The surface in question belongs to the SH3 domain of rat Caskin-1: a patch of β-strands and neighboring loops, mixing hydrophobic and charged side chains, that a nanobody covers mainly with its CDR loops. All structures and effects on binding described here come from a prediction model, and none from a laboratory test.

Target sequence: SAALQVRATKDYCNNYDLTSLNVKAGDIITVLEQHPDGRWKGCIHDNRTGNDRVGYFPSSLGEAIVK

Starting nanobody: QVQLVESGGGLVQPGGSLRLSCAASGSTGRVELKGWYRQAPGKQRELVAHILSGGGTIYADSVKGRFTISRDNAKNTVYLQMNSLKPEDTAVYYCNELRATVDPDSSGRFNAVSSWGQGTQVTVSS

Folding the sequences together gives this model.
């Protein structure tokens, strides 16, 4: 089945939690794990650095991309 | 060190099929996703397909319905079945893996590493 992707609707940055995924509004996050506490693990290709990044983000951060 | 070896490329007529394979060895960390990218002459490398560790898939619009990504975990191998091939599918196809630590390191962060294969040529031509 198709993997879940979300588009971030706002910036998210949590410098106090280094496991967090820092993102900008509009970024596409591929959802790797959906945990029951609402802390989702995702990955993103960071065009600013050219690196892929992995981290947690709040499940409320973005809207599912409809396919 | 992760080593990725692609195979299965070649020359095929339009409408034909090919199956690409990518065997991984020397792995460390958790495999988060595996995928295929391609690069045609004079173009930038583009995503073809991803398969997540949980089995979810992502396809580029240009290949949906024609290509299928799959994996065999026992063999550490990912496949790309390519059907209904068109001349515009001509490219070097690269295997990719994104791996991350199972638990964050002592600094609390994930270490994420992308690994790439050497590429295998696919040519679709009469």
């Amino acid at each position: 089945s198709a993997a879940l992707q979300v588009r971030a609707t706002k910036d998210y940055c949590n410098n106090y939690d280094l496991t967090s995924l820092n993102v900008k509004a509009g970024d596409i996050i591929t959802v790797l794990e959906q945990h029951p506490d609402g802390r989702w693990k995702g990955c993103i290709h960071d065009n600013r650095t050219g690196n892929d990044r992995v981290g947690y983000f709040p499940s409320s951060l973005g809207e599912a991309i409809v396919k | 060190q992760v080593q990725l070896v692609e195979s299965g490329g070649g020359l095929v007529q339009p409408g034909g099929s090919l199956r690409l394979s990518c065997a991984a060895s020397g792995s460390t960390g958790r495999v988060e996703l595996k995928g295929w990218y391609r690069q045609a002459p004079g173009k930038q490398r583009e995503l073809v397909a991803h398969i997540l560790s949980g089995g979810g898939t992502i396809y580029a619009d240009s290949v949906k319905g024609r290509f299928t990504i799959s994996r065999d975990n026992a063999k550490n191998t990912v496949y790309l079945q390519m059907n209904s091939l068109k001349p515009e599918d001509t490219a070097v196809y690269y295997c990719n893996e994104l791996r991350a630590t199972v638990d964050p390191d002592s600094s609390g962060r994930f270490n994420a590493v992308s690994s790439w294969g050497q590429g295998t040529q696919v040519t679709v031509s009469s």

Residues are numbered sequentially along each chain, without an antibody numbering scheme. Each design makes swaps in the template, the best nanobody so far, and is compared with it.

Problem. What does G55→F + G56→L do in CDR2?

Solution. Predicted binding is much weaker. Both glycines lightly brush the target's S1, and G56 also its A3; the new design has no reliable pose. Bulky side chains may crowd this spot or strain a turn that needs glycine's flexibility. The template stays.

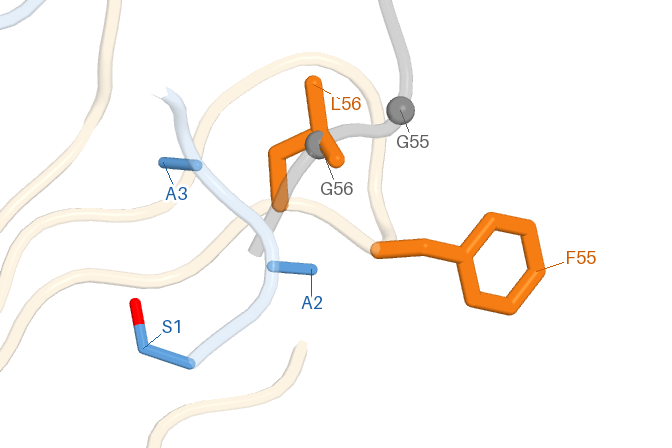
G55→F + G56→L beside target S1, A2 and A3, with old side chains gray, new ones orange and target residues blue. These views use one predicted model apiece and draw its polar contacts as dashes; the description keeps to bonds found in a majority of the models.

Problem. How does K34→R in CDR1 + S114→K in CDR3 fare?

Solution. It brings a predicted gain and becomes the template. Binder position 34 makes no lasting contact either way. S114 hydrogen-bonds to target D52, whereas K114 packs against D52, forms a salt bridge with it and hydrogen-bonds to target H45. Pairing opposite charges is the likely benefit, though neither swap is tested alone.

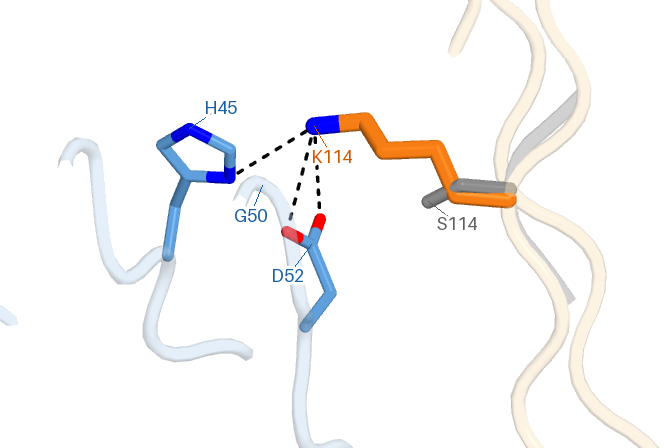
S114→K with target H45, G50 and D52.

Problem. What follows from E32→L in CDR1 + F110→L in CDR3?

Solution. The calculation disfavors it, and the template stays. The binder's new L32 touches target L32 and V54 and escapes the like charge of target E33, but gives up the salt bridge to target K41. L110 keeps target T19 and V54 and adds a backbone hydrogen bond to L18, while losing K41, G55 and Y56. Either sacrifice could matter.

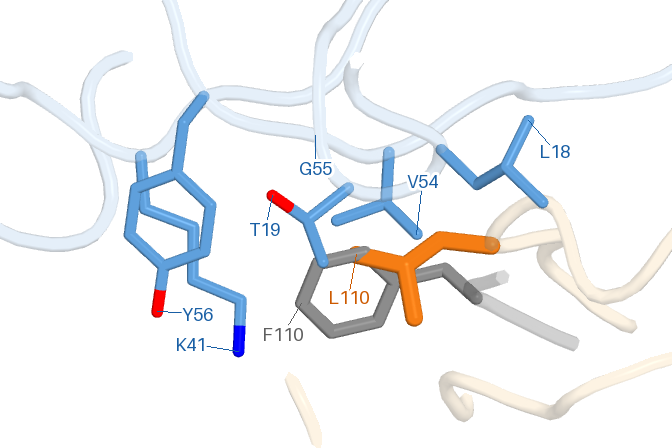
F110→L with target L18, T19, K41, V54, G55 and Y56.

Problem. Consider I58→S in CDR2 + F110→Y. What happens?

Solution. A large predicted loss leaves the template in place. I58 rests on target A3, Q5 and T30; the small serine reaches only A3. Y110 trades phenylalanine's broad packing for a backbone hydrogen bond to target V54, perhaps because its hydroxyl fits poorly. New hydrogen bonds from binder R109 to target S20 evidently do not compensate.

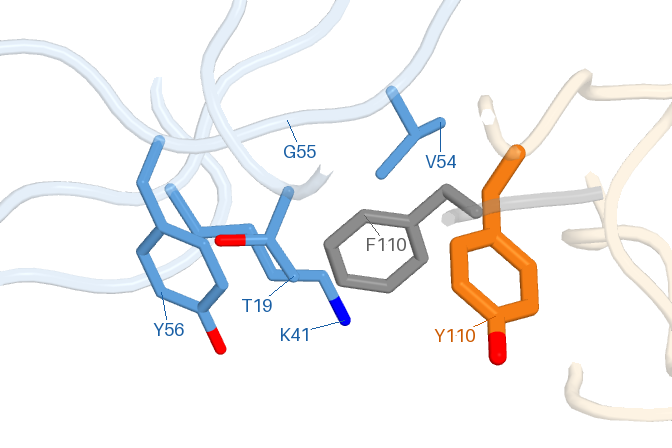
F110→Y with target T19, K41, V54, G55 and Y56.

Problem. How does CDR2 respond to L52→F + I58→M?

Solution. The design is strongly disfavored by the calculation and set aside. L52 sits against target A3, T30 and L32, alongside I58, but their replacements yield no trustworthy pose. Both remain hydrophobic, which suggests that shape matters here too.

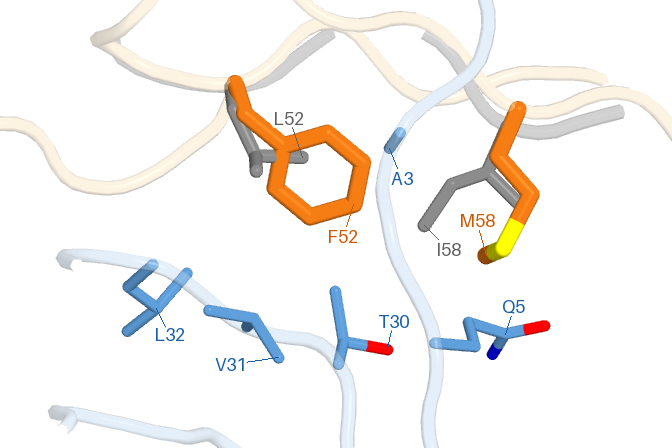
L52→F + I58→M with target A3, Q5, T30, V31 and L32.

Problem. What comes of I58→Y + L98→Y, in CDR2 and CDR3?

Solution. Predicted binding falls sharply, so the template stays. L98 lies against target C43 and D52, and I58 against A3, Q5 and T30. With tyrosines, the model cannot place the nanobody confidently. The rings may be too large for sites that hold branched aliphatic side chains.

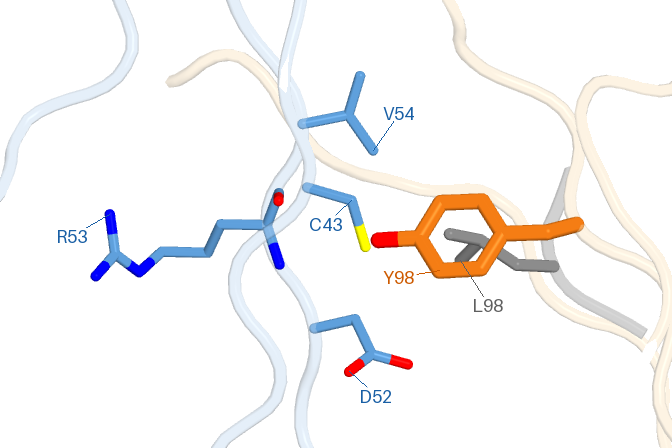
L98→Y with target C43, D52, R53 and V54.

Problem. And G56→P + L98→F?

Solution. This is a large predicted loss, with no dependable pose, and is dropped. Proline restricts the backbone where glycine skirts target S1 and A3, while phenylalanine enlarges the side chain facing target C43 and D52. Either could disrupt the fit.

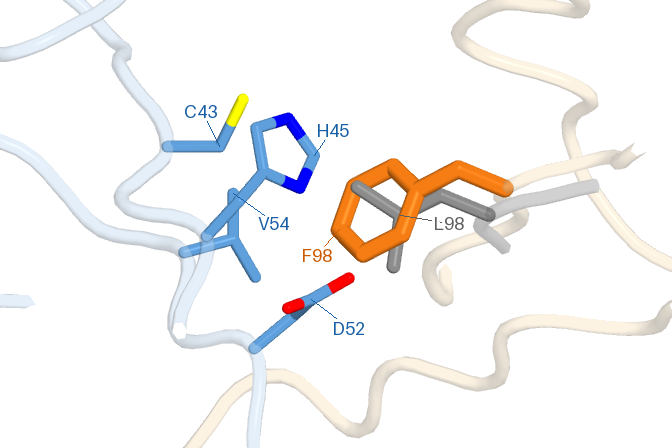
L98→F with target C43, H45, D52 and V54.

Problem. What is the effect of G55→H in CDR2 + R109→V in CDR3?

Solution. The calculation strongly disfavors it, and the template stands. G55 only grazes target S1, and R109 target L18, yet the pose becomes uncertain. Such light contacts do not explain the result, although replacing glycine might distort CDR2.

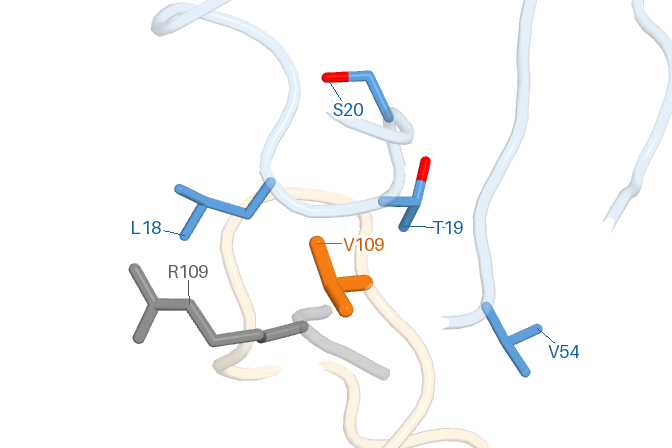
R109→V, laid onto the earlier design's pose, with target L18, T19, S20 and V54.

Problem. How about R109→V + A112→N, both in CDR3?

Solution. Predicted binding is weaker, so neither swap is kept. V109 packs against target L18 and N112 still meets target V54, but binder L98 loses target C43. Polar asparagine may suit the valine less well than alanine does. The pose survives R109→V here, casting suspicion on G55→H in the previous design.

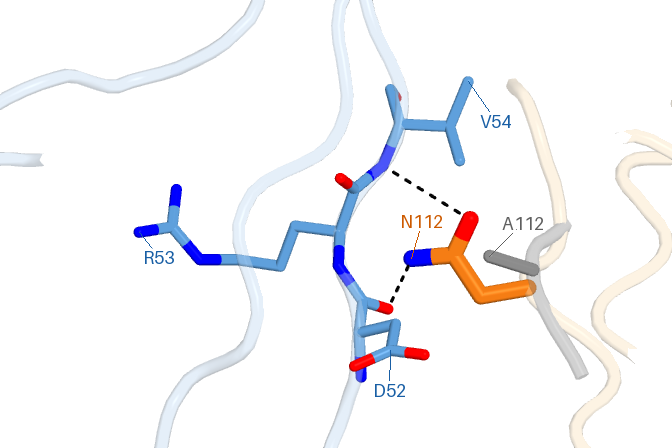
A112→N with target D52, R53 and V54.

Problem. What does CDR3 make of S106→G + F110→I?

Solution. The calculation favors it, and it becomes the template. Binder position 106 gives up a faint contact with target L18. I110 holds target T19, V54 and Y56 while releasing K41 and G55, and binder A112 picks up target R53. Isoleucine's shape may fit well, or glycine may relax the loop; the contacts do not settle which.

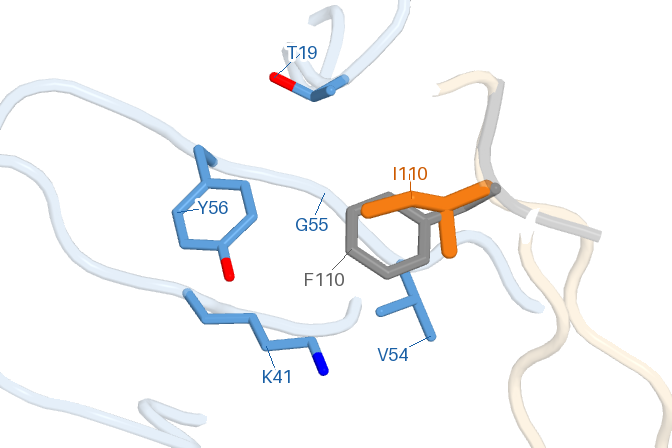
F110→I with target T19, K41, V54, G55 and Y56.

Problem. Where does A100→V + V113→Y, also in CDR3, lead?

Solution. Predicted binding is stronger, and both swaps join the template. A100 scarcely reaches target V54, whereas V100 packs against it, as binder L98 now does too. Position 113 makes no stable target contact before or after. Framework W116 gains packing on target H45 and a hydrogen bond to the target's G50 backbone. A fuller hydrophobic cluster plausibly helps, though tyrosine could contribute indirectly.

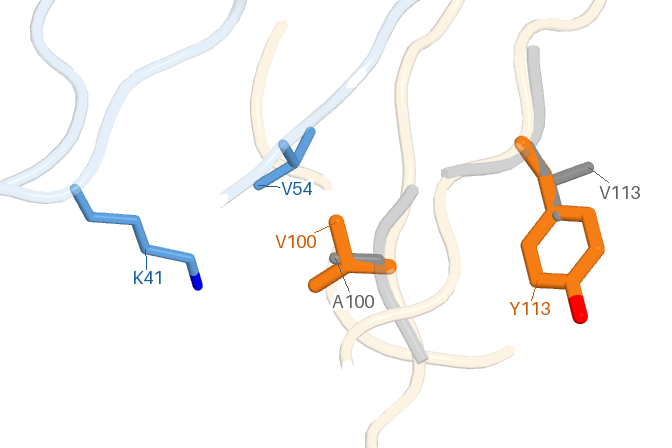
A100→V + V113→Y with target K41 and V54.

Problem. What happens with I58→F + R109→K?

Solution. The predicted loss is large, and the template stays. K109 preserves the positive charge and the contact with target L18. F58, however, keeps target Q5 while losing A3 and T30, and binder L52 also slips off T30. Together with the serine, methionine and tyrosine designs, this suggests that the site prefers isoleucine's shape.

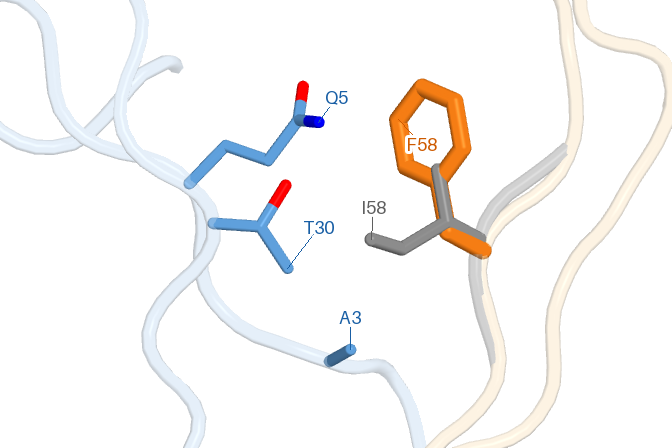
I58→F with target A3, Q5 and T30.

Problem. How does G108→R + A112→K play out in CDR3?

Solution. It is heavily disfavored by the calculation and discarded. G108 brushes target T19 and A112 packs against target V54, but neither replacement finds a steady partner. Binder D61 also loses its salt bridge to target K67, and L98 its contact with target C43. Long, charged side chains may push the loop out of position.

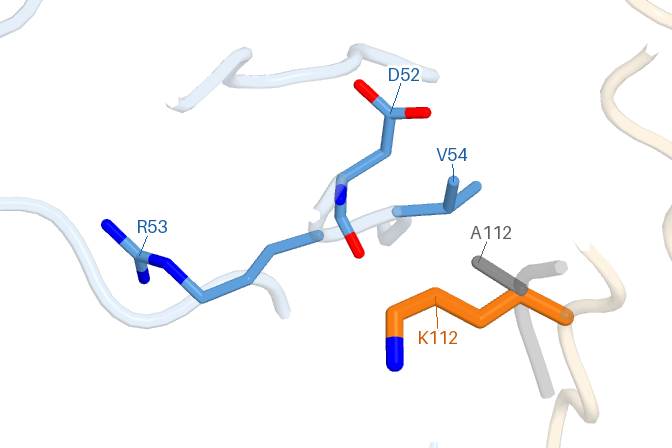
A112→K with target D52, R53 and V54.

Problem. What results from T57→S in CDR2 + L98→S?

Solution. Predicted binding is far weaker, with no credible pose, so the template remains. T57 pairs its backbone with target S1 and A3, which serine could do in principle. At position 98, though, serine offers little to replace leucine's packing against target C43, D52 and V54, making it the likelier cause.

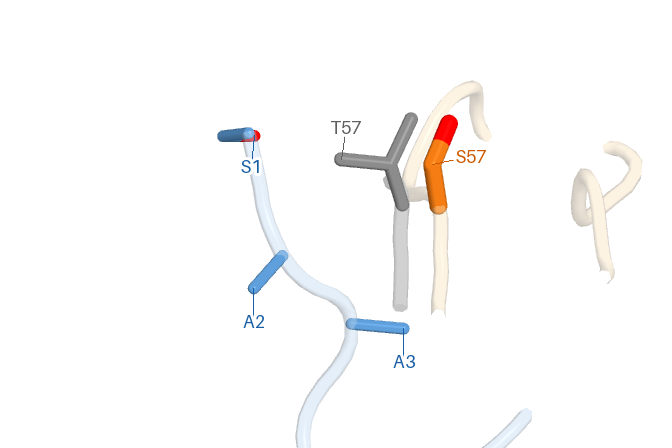
T57→S with target S1, A2 and A3.

Problem. How does L52→A + R109→N compare with the template?

Solution. It shows a large predicted loss and is not kept. No reliable pose emerges. Alanine is probably too short to cover target A3, T30 and L32 as leucine does, and asparagine may offer target L18 less than arginine's long chain.

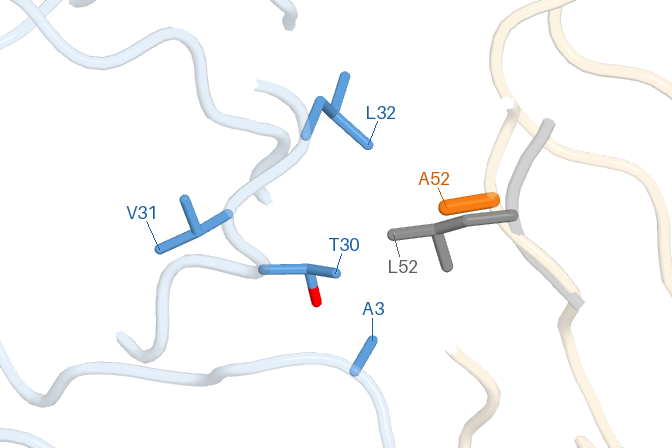
L52→A with target A3, T30, V31 and L32.

Problem. What about T57→E + L98→V?

Solution. The calculation is strongly against it, and the template holds. E57 keeps the backbone hydrogen bonds to target S1 and A3. V98 retains target D52 but loses C43 and V54, while framework Y37 and W116 both leave target H45. The shorter side chain seems to loosen this whole patch.

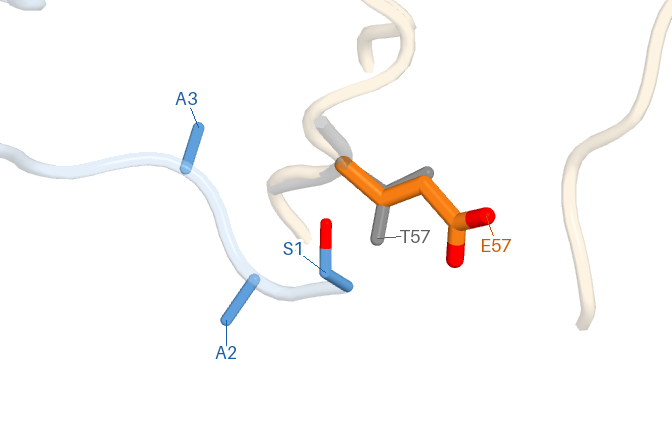
T57→E with target S1, A2 and A3.

Problem. What does L98→V + G108→V produce?

Solution. A steep predicted loss rules out keeping it, and the pose is uncertain. Valine shortens the side chain facing target C43, D52 and V54, and may stiffen the loop near target T19. Every design replacing L98, with a larger or smaller residue, fares poorly, although each carries a second swap.

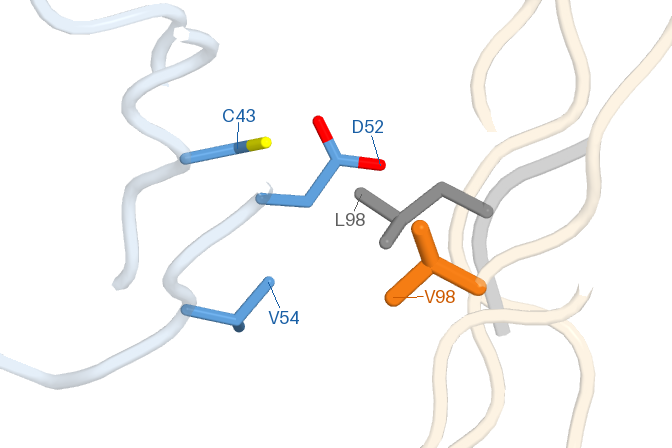
L98→V with target C43, D52 and V54.

Problem. How does the calculation treat G56→S + V100→L?

Solution. It predicts much weaker binding, so the template stays. S56 packs against target A3 and L100 still meets target V54, but binder E32 loses both target L32 and its salt bridge to K41. Either added bulk at position 100 or a less flexible CDR2 could shift the nanobody.

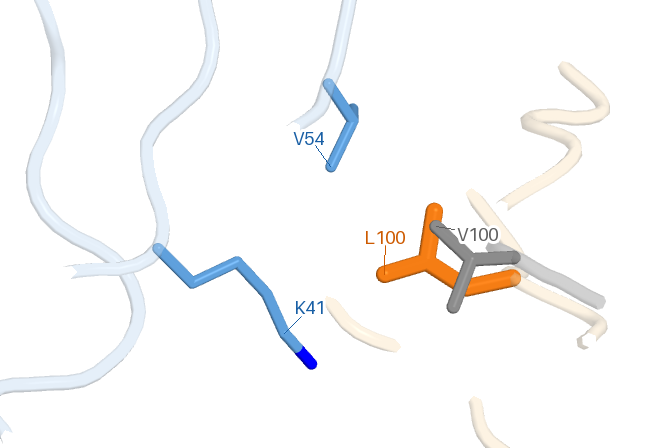
V100→L with target K41 and V54.

Problem. What is the outcome of E32→W + G108→R?

Solution. The result is a large predicted loss without a dependable pose, and it is dropped. Tryptophan, like leucine earlier, cannot form E32's salt bridge to target K41, and arginine again replaces the flexible glycine beside target T19. Either could be responsible.

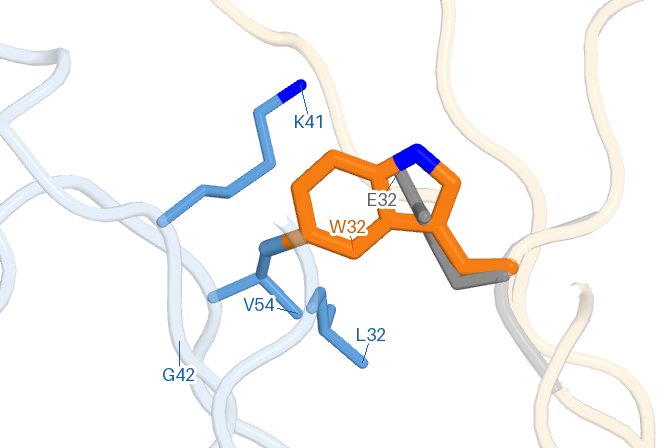
E32→W with target L32, K41, G42 and V54.

The best design overall carries K34→R + A100→V + S106→G + F110→I + V113→Y + S114→K. The calculation favors it strongly over the start and is confident of its interface.

Final nanobody: QVQLVESGGGLVQPGGSLRLSCAASGSTGRVELRGWYRQAPGKQRELVAHILSGGGTIYADSVKGRFTISRDNAKNTVYLQMNSLKPEDTAVYYCNELRVTVDPDGSGRINAYKSWGQGTQVTVSS

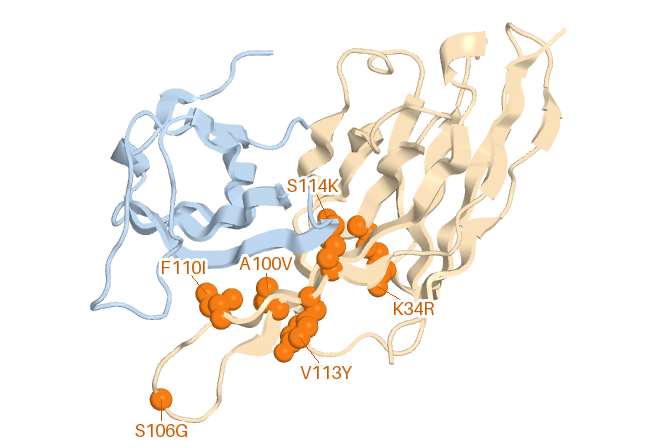
The final complex, target pale blue and binder pale orange, with side chains that differ from the start as orange spheres.

For this target, the predictions favor closely fitted aliphatic side chains in two places. In CDR2, binder L52 and I58 cover target A3, Q5, T30 and L32, while T57's backbone pairs with target S1 and A3. In CDR3, binder L98, V100, I110 and the small A112 surround target V54, with L98 also reaching C43 and I110 reaching T19 and Y56. Around these, the favored design has complementary charges: binder E32 with target K41, D61 with K67, and K114 with D52. Framework Y37 and W116 add aromatic packing against target H45.

Since the swaps come in pairs, lessons about single positions remain inferences. The predictions favor keeping binder glycines 55, 56 and 108 and the acid at 32, and avoiding aromatic or smaller replacements at 52, 58 and 98, tyrosine at 110, and larger polar side chains at 112.